Biochemist: The target is the terminase small subunit from Gammaproteobacteria.

Target sequence: MAEVNRNEFARIMGYSPKWVSDLIKEGLPHQSGGGRGKPLIIETDKAIQWIIDREIKKQVGQYEKEHSAPKVGTKDGEDLLLTAAKRRKAEIEAQKAEETVMDLGDLAQFLYMVGNLFGSELDGIGARTALEVASEHEPAKCKNTIDREARRIRTSTADHLSSFVAEYLAKRSRDDQSEAIEECSAVGN

Starting minibinder sequence: NHISLPQLIFRMFLGPEQPVSDEEIEQVADNLVAESTIEEAEFLLGELQENLLGMFDDDMEDDDFARNSKKLVKAFEKAIEKKKKQ

The predicted pose of the binder on its target:
């Protein structure tokens, strides 16, 4: 469970606490604790997804306003922002995974997903870069194209793996809750 | 610091921004093998070989992920051999 206060969320994300407060005013998901004066709690998974969605909507909206002449840097900037946000999400999920004990079967499934997802993406790197690289004369630009695709592959694979870990944690939390209810019923008998 | 196998693998994917050290790789292997039976450790070693190394040729030694995956497999092999000698 990754519930943190405002200051810890700011520290994790590399934001100022003021910026996090501004995001809360814009609708960042949070729990107020049900009363005045109670500490504000932010669930990192929901907050990060909301931030990603917000940045995508903001840049899509600006692109639609500039409809007929999209700036080249704007589209590359959107891709970098999305990649950075997904990378940050994966870093937070990696920190949470330290507290999680996965059994042998779950570890095997995790490793299977690594091989299947990453290997499949690597197999496609040539097809996804071929047209851009084939028409480019400068080796440095060819390298940049390939490096950008490799970074996208690593980030996409990490994002899928973090979703697997998040689903595992959510399922484990539901199972623990169900067991607690059953134990209370058994004791009450 | 203690890190888990999934955390190590996440950091391996993130590349130069969050590099992993040889010591961290060895610590993950030692901890998992210590917590496992020999049979469980050999099962995990097989999964690592198939799912981390199986997608790379020998000529991909310059790739950070492939290099770290080879180090992780070797660290598991060493830890299993130590456990068998106990």

The structures and binding effects here all come from computation, not from measurement.

What does the binder edit Phe65Leu do?

Structural biologist: It is predicted to strengthen binding, so this mutant becomes the parent for the next edit. In the binder's fourth helix, Phe65 rests against target Phe118. Leucine keeps that contact and also reaches target Arg154, which now hydrogen-bonds to the backbone of binder Met12 and Phe13. Binder Leu14 gains target Ala158, though some packing is lost elsewhere. The smaller side chain may leave room for the arginine to settle against the binder.

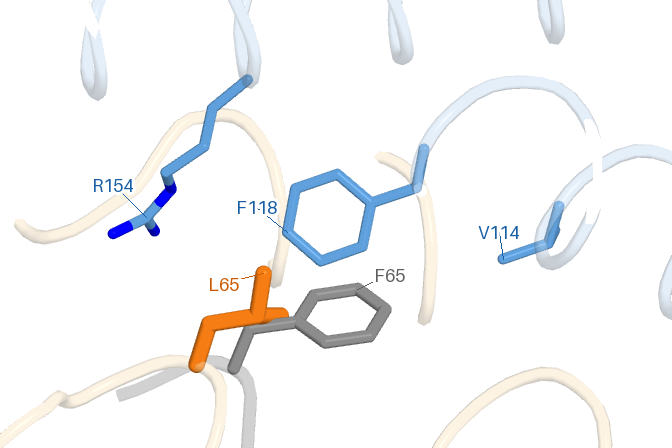
Phe65Leu, with the old side chain in gray, the new one in orange, and target Val114, Phe118 and Arg154 in blue. The close-ups each come from a single predicted structure, whose polar contacts are dashed; only those that persist from model to model count as bonds in the text.

Biochemist: How does Leu44His fare?

Structural biologist: It scores far below the parent. Leu44, in the third helix, lies against target Leu104 and Leu107. The mutant cannot be placed reliably on the target, so its contacts are unknown, but a polar ring is probably a poor partner for those leucines.

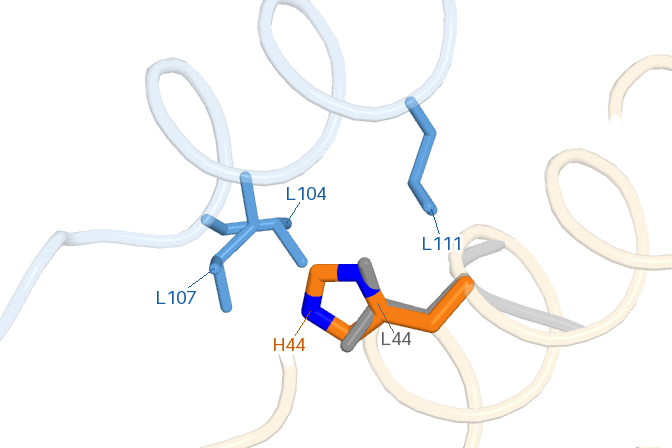
Leu44His laid onto the parent's pose, with target Leu104, Leu107 and Leu111.

Biochemist: And Leu44Trp at the same position?

Structural biologist: By the model, this mutant is much less likely to bind. Again there is no trustworthy arrangement of the complex. Tryptophan is largely hydrophobic, so my inference is that it is too bulky for the place leucine fills beside target Leu104 and Leu107.

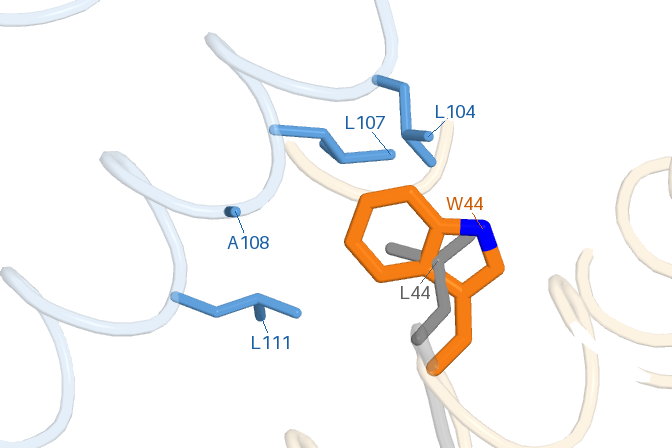
Leu44Trp, with target Leu104, Leu107, Ala108 and Leu111.

Biochemist: What about Met55Leu?

Structural biologist: Predicted binding is about the same, and methionine stays. From the third helix, Met55 stretches across target Gly115, Phe118, Gly119 and Leu122. The shorter leucine reaches only Phe118, and the contacts do not explain why that loss is tolerated.

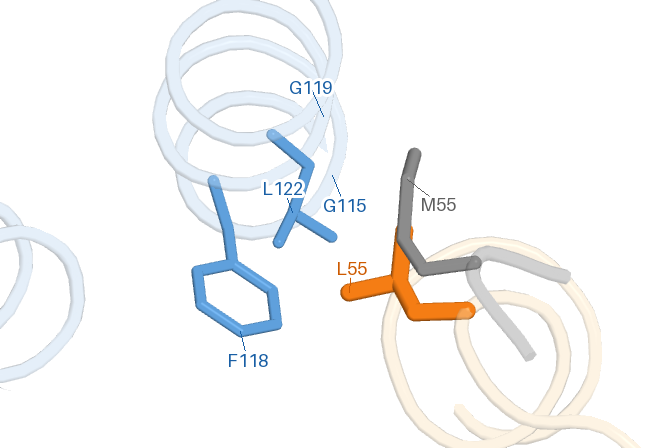
Met55Leu beside target Gly115, Phe118, Gly119 and Leu122.

Biochemist: What happens with Met55Phe?

Structural biologist: That edit is predicted to improve binding, and it joins Leu65 in the parent. Phenylalanine meets the same target residues as methionine. Because glycines have no side chain, target Gly115 and Gly119 leave a shallow patch on their helix, which a flat, rigid ring may cover better than a flexible chain does.

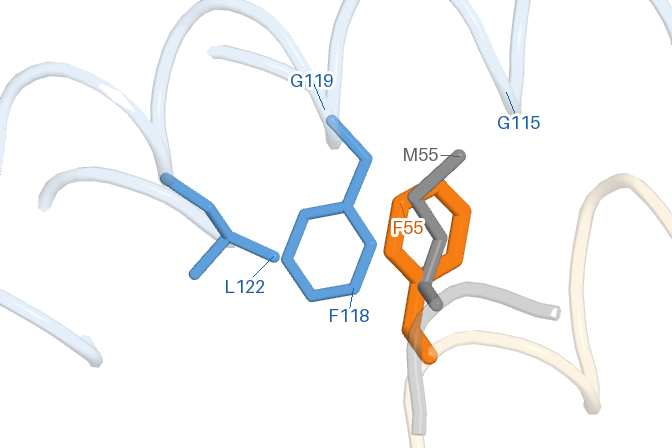
Met55Phe beside target Gly115, Phe118, Gly119 and Leu122.

Biochemist: In the binder's first helix, what does Pro6Ile do?

Structural biologist: It is predicted to impair binding severely. Pro6 sits against target Leu107 and Phe110. Isoleucine keeps both and adds target Met102, while binder His2 gains contacts, including a hydrogen bond to the Met102 backbone. These gains do not account for the drop, a reminder that added contacts need not mean a better fit.

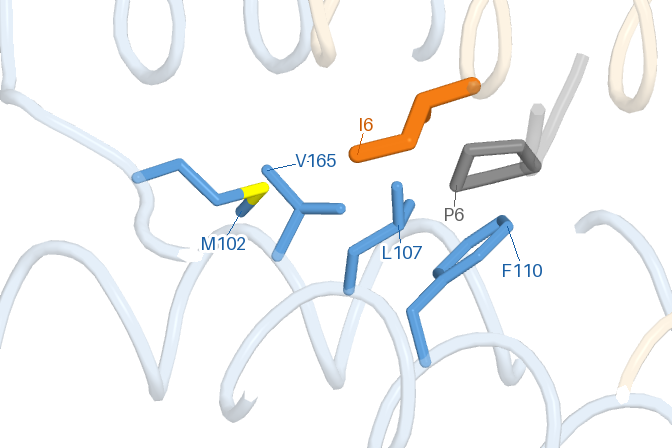
Pro6Ile, with target Met102, Leu107, Phe110 and Val165.

Biochemist: How does Leu65Phe compare, now that the binder has Phe55?

Structural biologist: The reversal scores far below the parent, so Leu65 stays. Phenylalanine still touches target Phe118 but loses Arg154. The backbone hydrogen bonds from binder Met12 and Phe13 to that arginine disappear, as does the contact between binder Leu14 and target Ala158. This mirrors Phe65Leu and supports the idea that leucine makes room for those bonds.

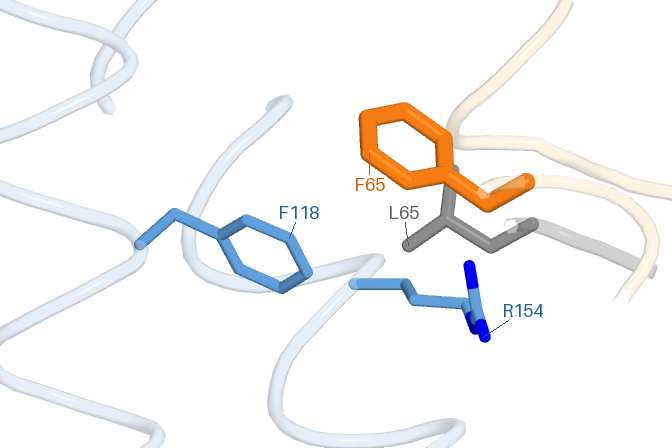
Leu65Phe next to target Phe118 and Arg154.

Biochemist: What is the outcome for Gln7Met?

Structural biologist: It scores level with the parent. Gln7, in the first helix, has no consistent target partner in the parent, and methionine only grazes target Ala94. Presumably too little hydrophobic surface is buried to matter.

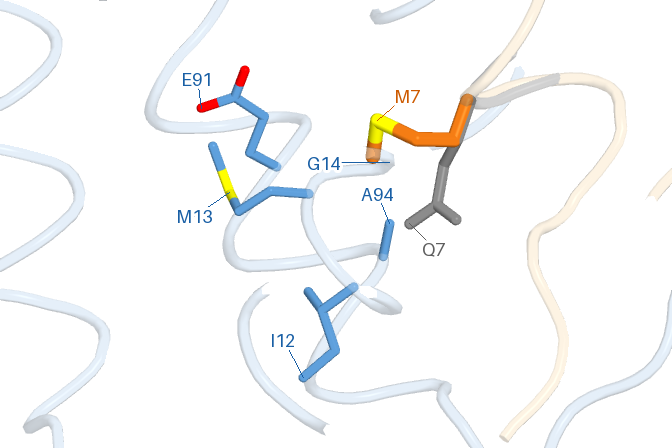
Gln7Met, with the parent laid onto the mutant's pose and target Ile12, Met13, Gly14, Glu91 and Ala94 drawn.

Biochemist: And Phe13Met, further along that helix?

Structural biologist: Binding is predicted to weaken. Phe13 nestles among target Val114, Phe118, Arg154 and Thr157. Methionine keeps the backbone hydrogen bond to Arg154 but trades Val114 for Ala158. Elsewhere, binder Leu14 picks up target Arg87 and Glu91, while binder Leu44 loses target Leu107. The phenyl ring probably fills this site between target helices more snugly.

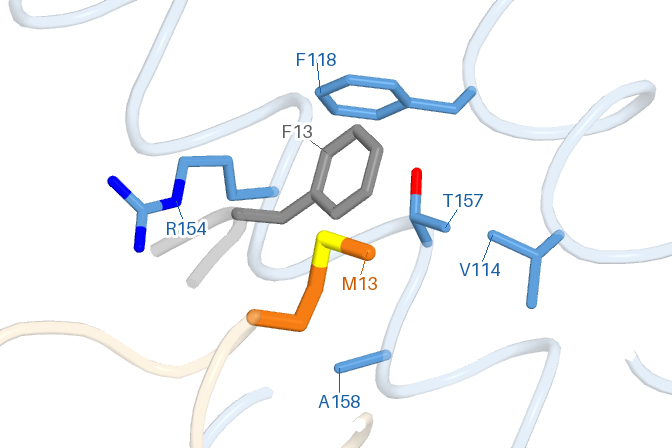
Phe13Met among target Val114, Phe118, Arg154, Thr157 and Ala158.

Biochemist: What does Phe13Trp give?

Structural biologist: A mutant that is far less likely to bind, by the model. Tryptophan has the same target partners as phenylalanine and the same backbone hydrogen bond, so the contacts alone offer no explanation. Taken with methionine, it suggests a site that suits the particular size and shape of phenylalanine.

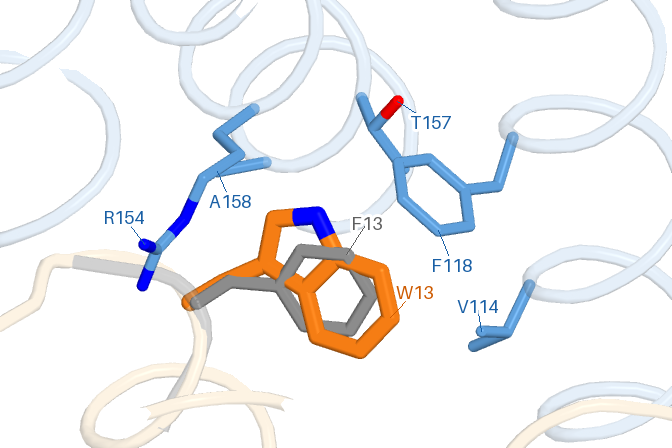
Phe13Trp, with the parent laid onto the mutant's pose and target Val114, Phe118, Arg154, Thr157 and Ala158 drawn.

Biochemist: How about Phe10Ile?

Structural biologist: This edit is predicted to boost binding, and it is carried forward with Phe55 and Leu65. In the parent, Phe10 on the first helix touches only target Ser162. Isoleucine keeps that contact and also meets target Phe110 and Leu161. Its compact, branched side chain seems to tuck against those hydrophobic residues more readily than the ring does.

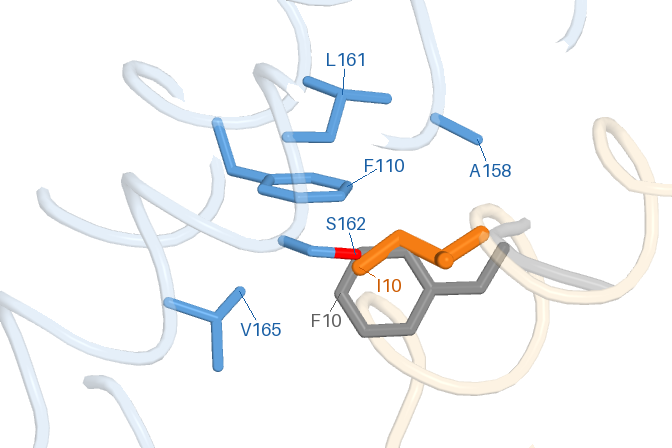
Phe10Ile, with target Phe110, Ala158, Leu161, Ser162 and Val165.

Biochemist: Leu14Arg introduces a charge. What follows?

Structural biologist: Predicted binding hardly changes, so the parent keeps leucine. Leu14, also in the first helix, leans on target Ala158. Arginine does too, and adds a salt bridge to target Asp159 and a hydrogen bond to Ser162. The cost of stripping water from those groups and ordering a long side chain may cancel the gain.

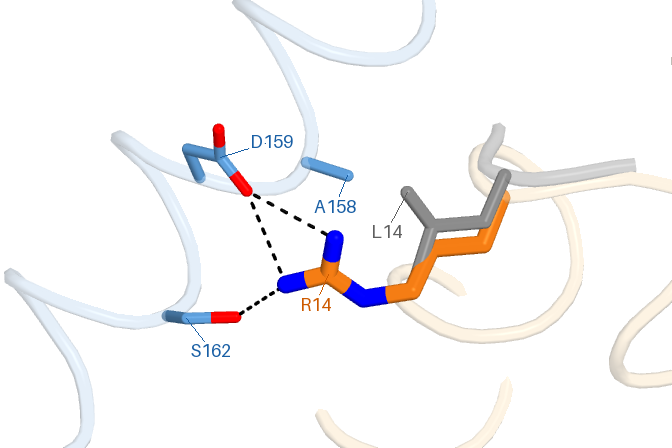
Leu14Arg near target Ala158, Asp159 and Ser162.

Biochemist: Back at binder position 6, what does Pro6Val do?

Structural biologist: It is predicted to diminish binding. Valine keeps target Phe110, loses Leu107, and gains Met102 and Val165. Binder His2 again bonds to the backbone of target Met102, and binder Ile10 loses target Ser162. Valine and isoleucine both branch close to the backbone, and both may shift how this end of the helix sits.

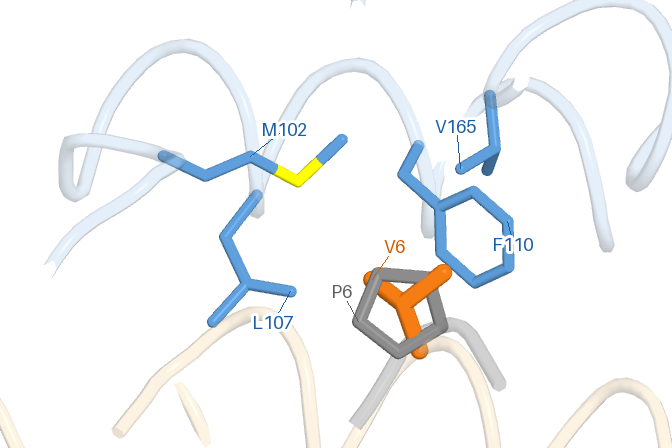
Pro6Val, with target Met102, Leu107, Phe110 and Val165.

Biochemist: What about Asp63Asn?

Structural biologist: The mutant scores about the same as the parent and is not kept. Asp63, in a binder loop, forms a salt bridge with target Arg154, whereas neutral asparagine only brushes it. That charge pair apparently contributes little, perhaps because water competes for it.

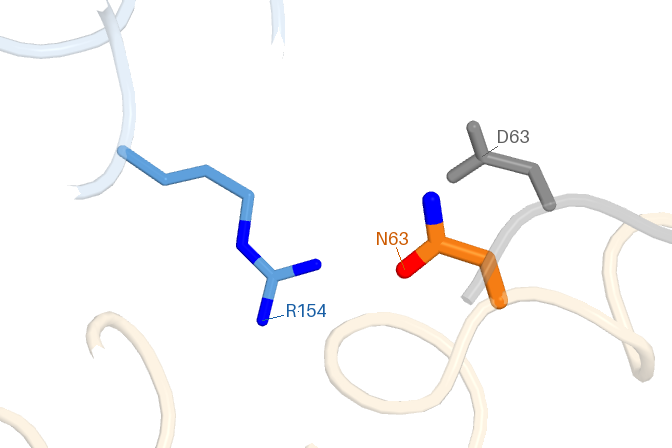
Asp63Asn next to target Arg154.

Biochemist: And Glu40Ser?

Structural biologist: By the model, it is about as likely to bind as the parent, which stays as it is. Glutamate and serine both touch target Leu104 from the third helix, so neither the charge nor the length appears necessary there.

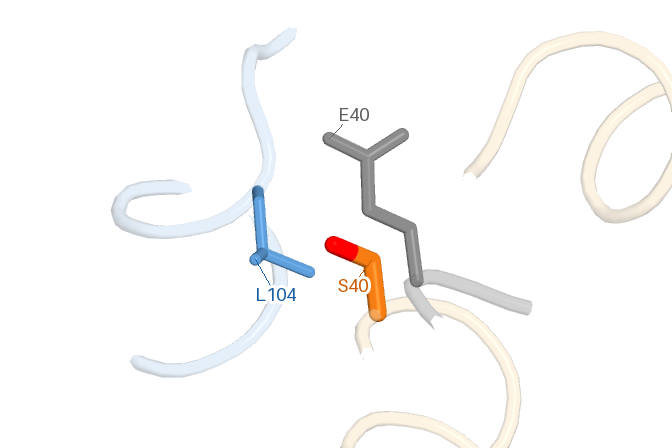
Glu40Ser next to target Leu104.

Biochemist: How does Gln7Asn do?

Structural biologist: It leaves predicted binding essentially unchanged. Neither glutamine nor the shorter asparagine makes a lasting contact with the target. Together with methionine, this suggests that binder position 7 lies at the margin of the interface.

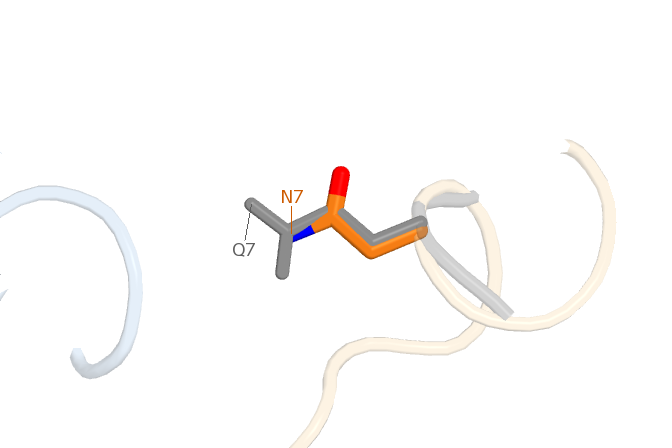
Gln7Asn, with no target residue close enough to be drawn.

Biochemist: What does Leu44Phe do?

Structural biologist: It scores on a par with the parent, so leucine is retained. Phenylalanine keeps target Leu104 and Leu107 and extends to Ala108 and Leu111. Binder Leu5 gains target Leu107, while binder Phe43 loses target Leu104. The patch seems to accept a nonpolar ring of this size, unlike histidine or tryptophan, without rewarding it.

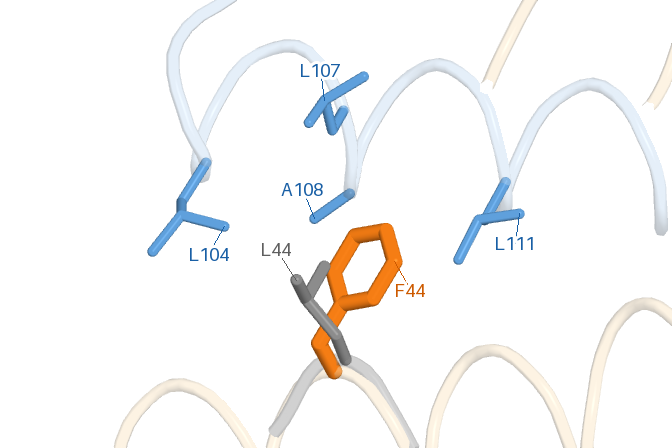
Leu44Phe, with target Leu104, Leu107, Ala108 and Leu111.

Biochemist: Which design ranks highest overall?

Structural biologist: The one carrying Phe10Ile, Met55Phe and Phe65Leu. It scores far above the starting design, and its interface is predicted with confidence.

Its sequence is: NHISLPQLIIRMFLGPEQPVSDEEIEQVADNLVAESTIEEAEFLLGELQENLLGFFDDDMEDDDLARNSKKLVKAFEKAIEKKKKQ

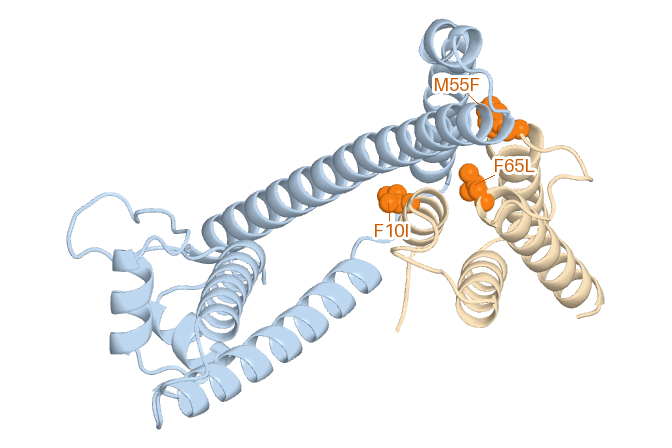
The whole final complex, with the target pale blue, the binder pale orange, and the side chains from Phe10Ile, Met55Phe and Phe65Leu as orange spheres.

Biochemist: So what does this target want from a binder?

Structural biologist: The predictions favor a hydrophobic face with carefully sized side chains. On the binder's first helix, that means proline at 6 against target Leu107 and Phe110, isoleucine at 10 against target Phe110 and Leu161, and phenylalanine at 13 beside target Val114 and Phe118. On the third helix, they favor leucine or phenylalanine at 44 against target Leu104 and Leu107, and phenylalanine at 55 over target Gly115 and Gly119. Leucine at binder position 65 is preferred, and it goes with hydrogen bonds from target Arg154 to the binder's backbone.

In the binder, the predictions argue against isoleucine or valine at 6, methionine or tryptophan at 13, histidine or tryptophan at 44, and phenylalanine at 65. The edits at 7, 14, 40 and 63 make little difference, even when a salt bridge is gained or lost. What the predictions favor most appears to be a close fit of nonpolar shapes.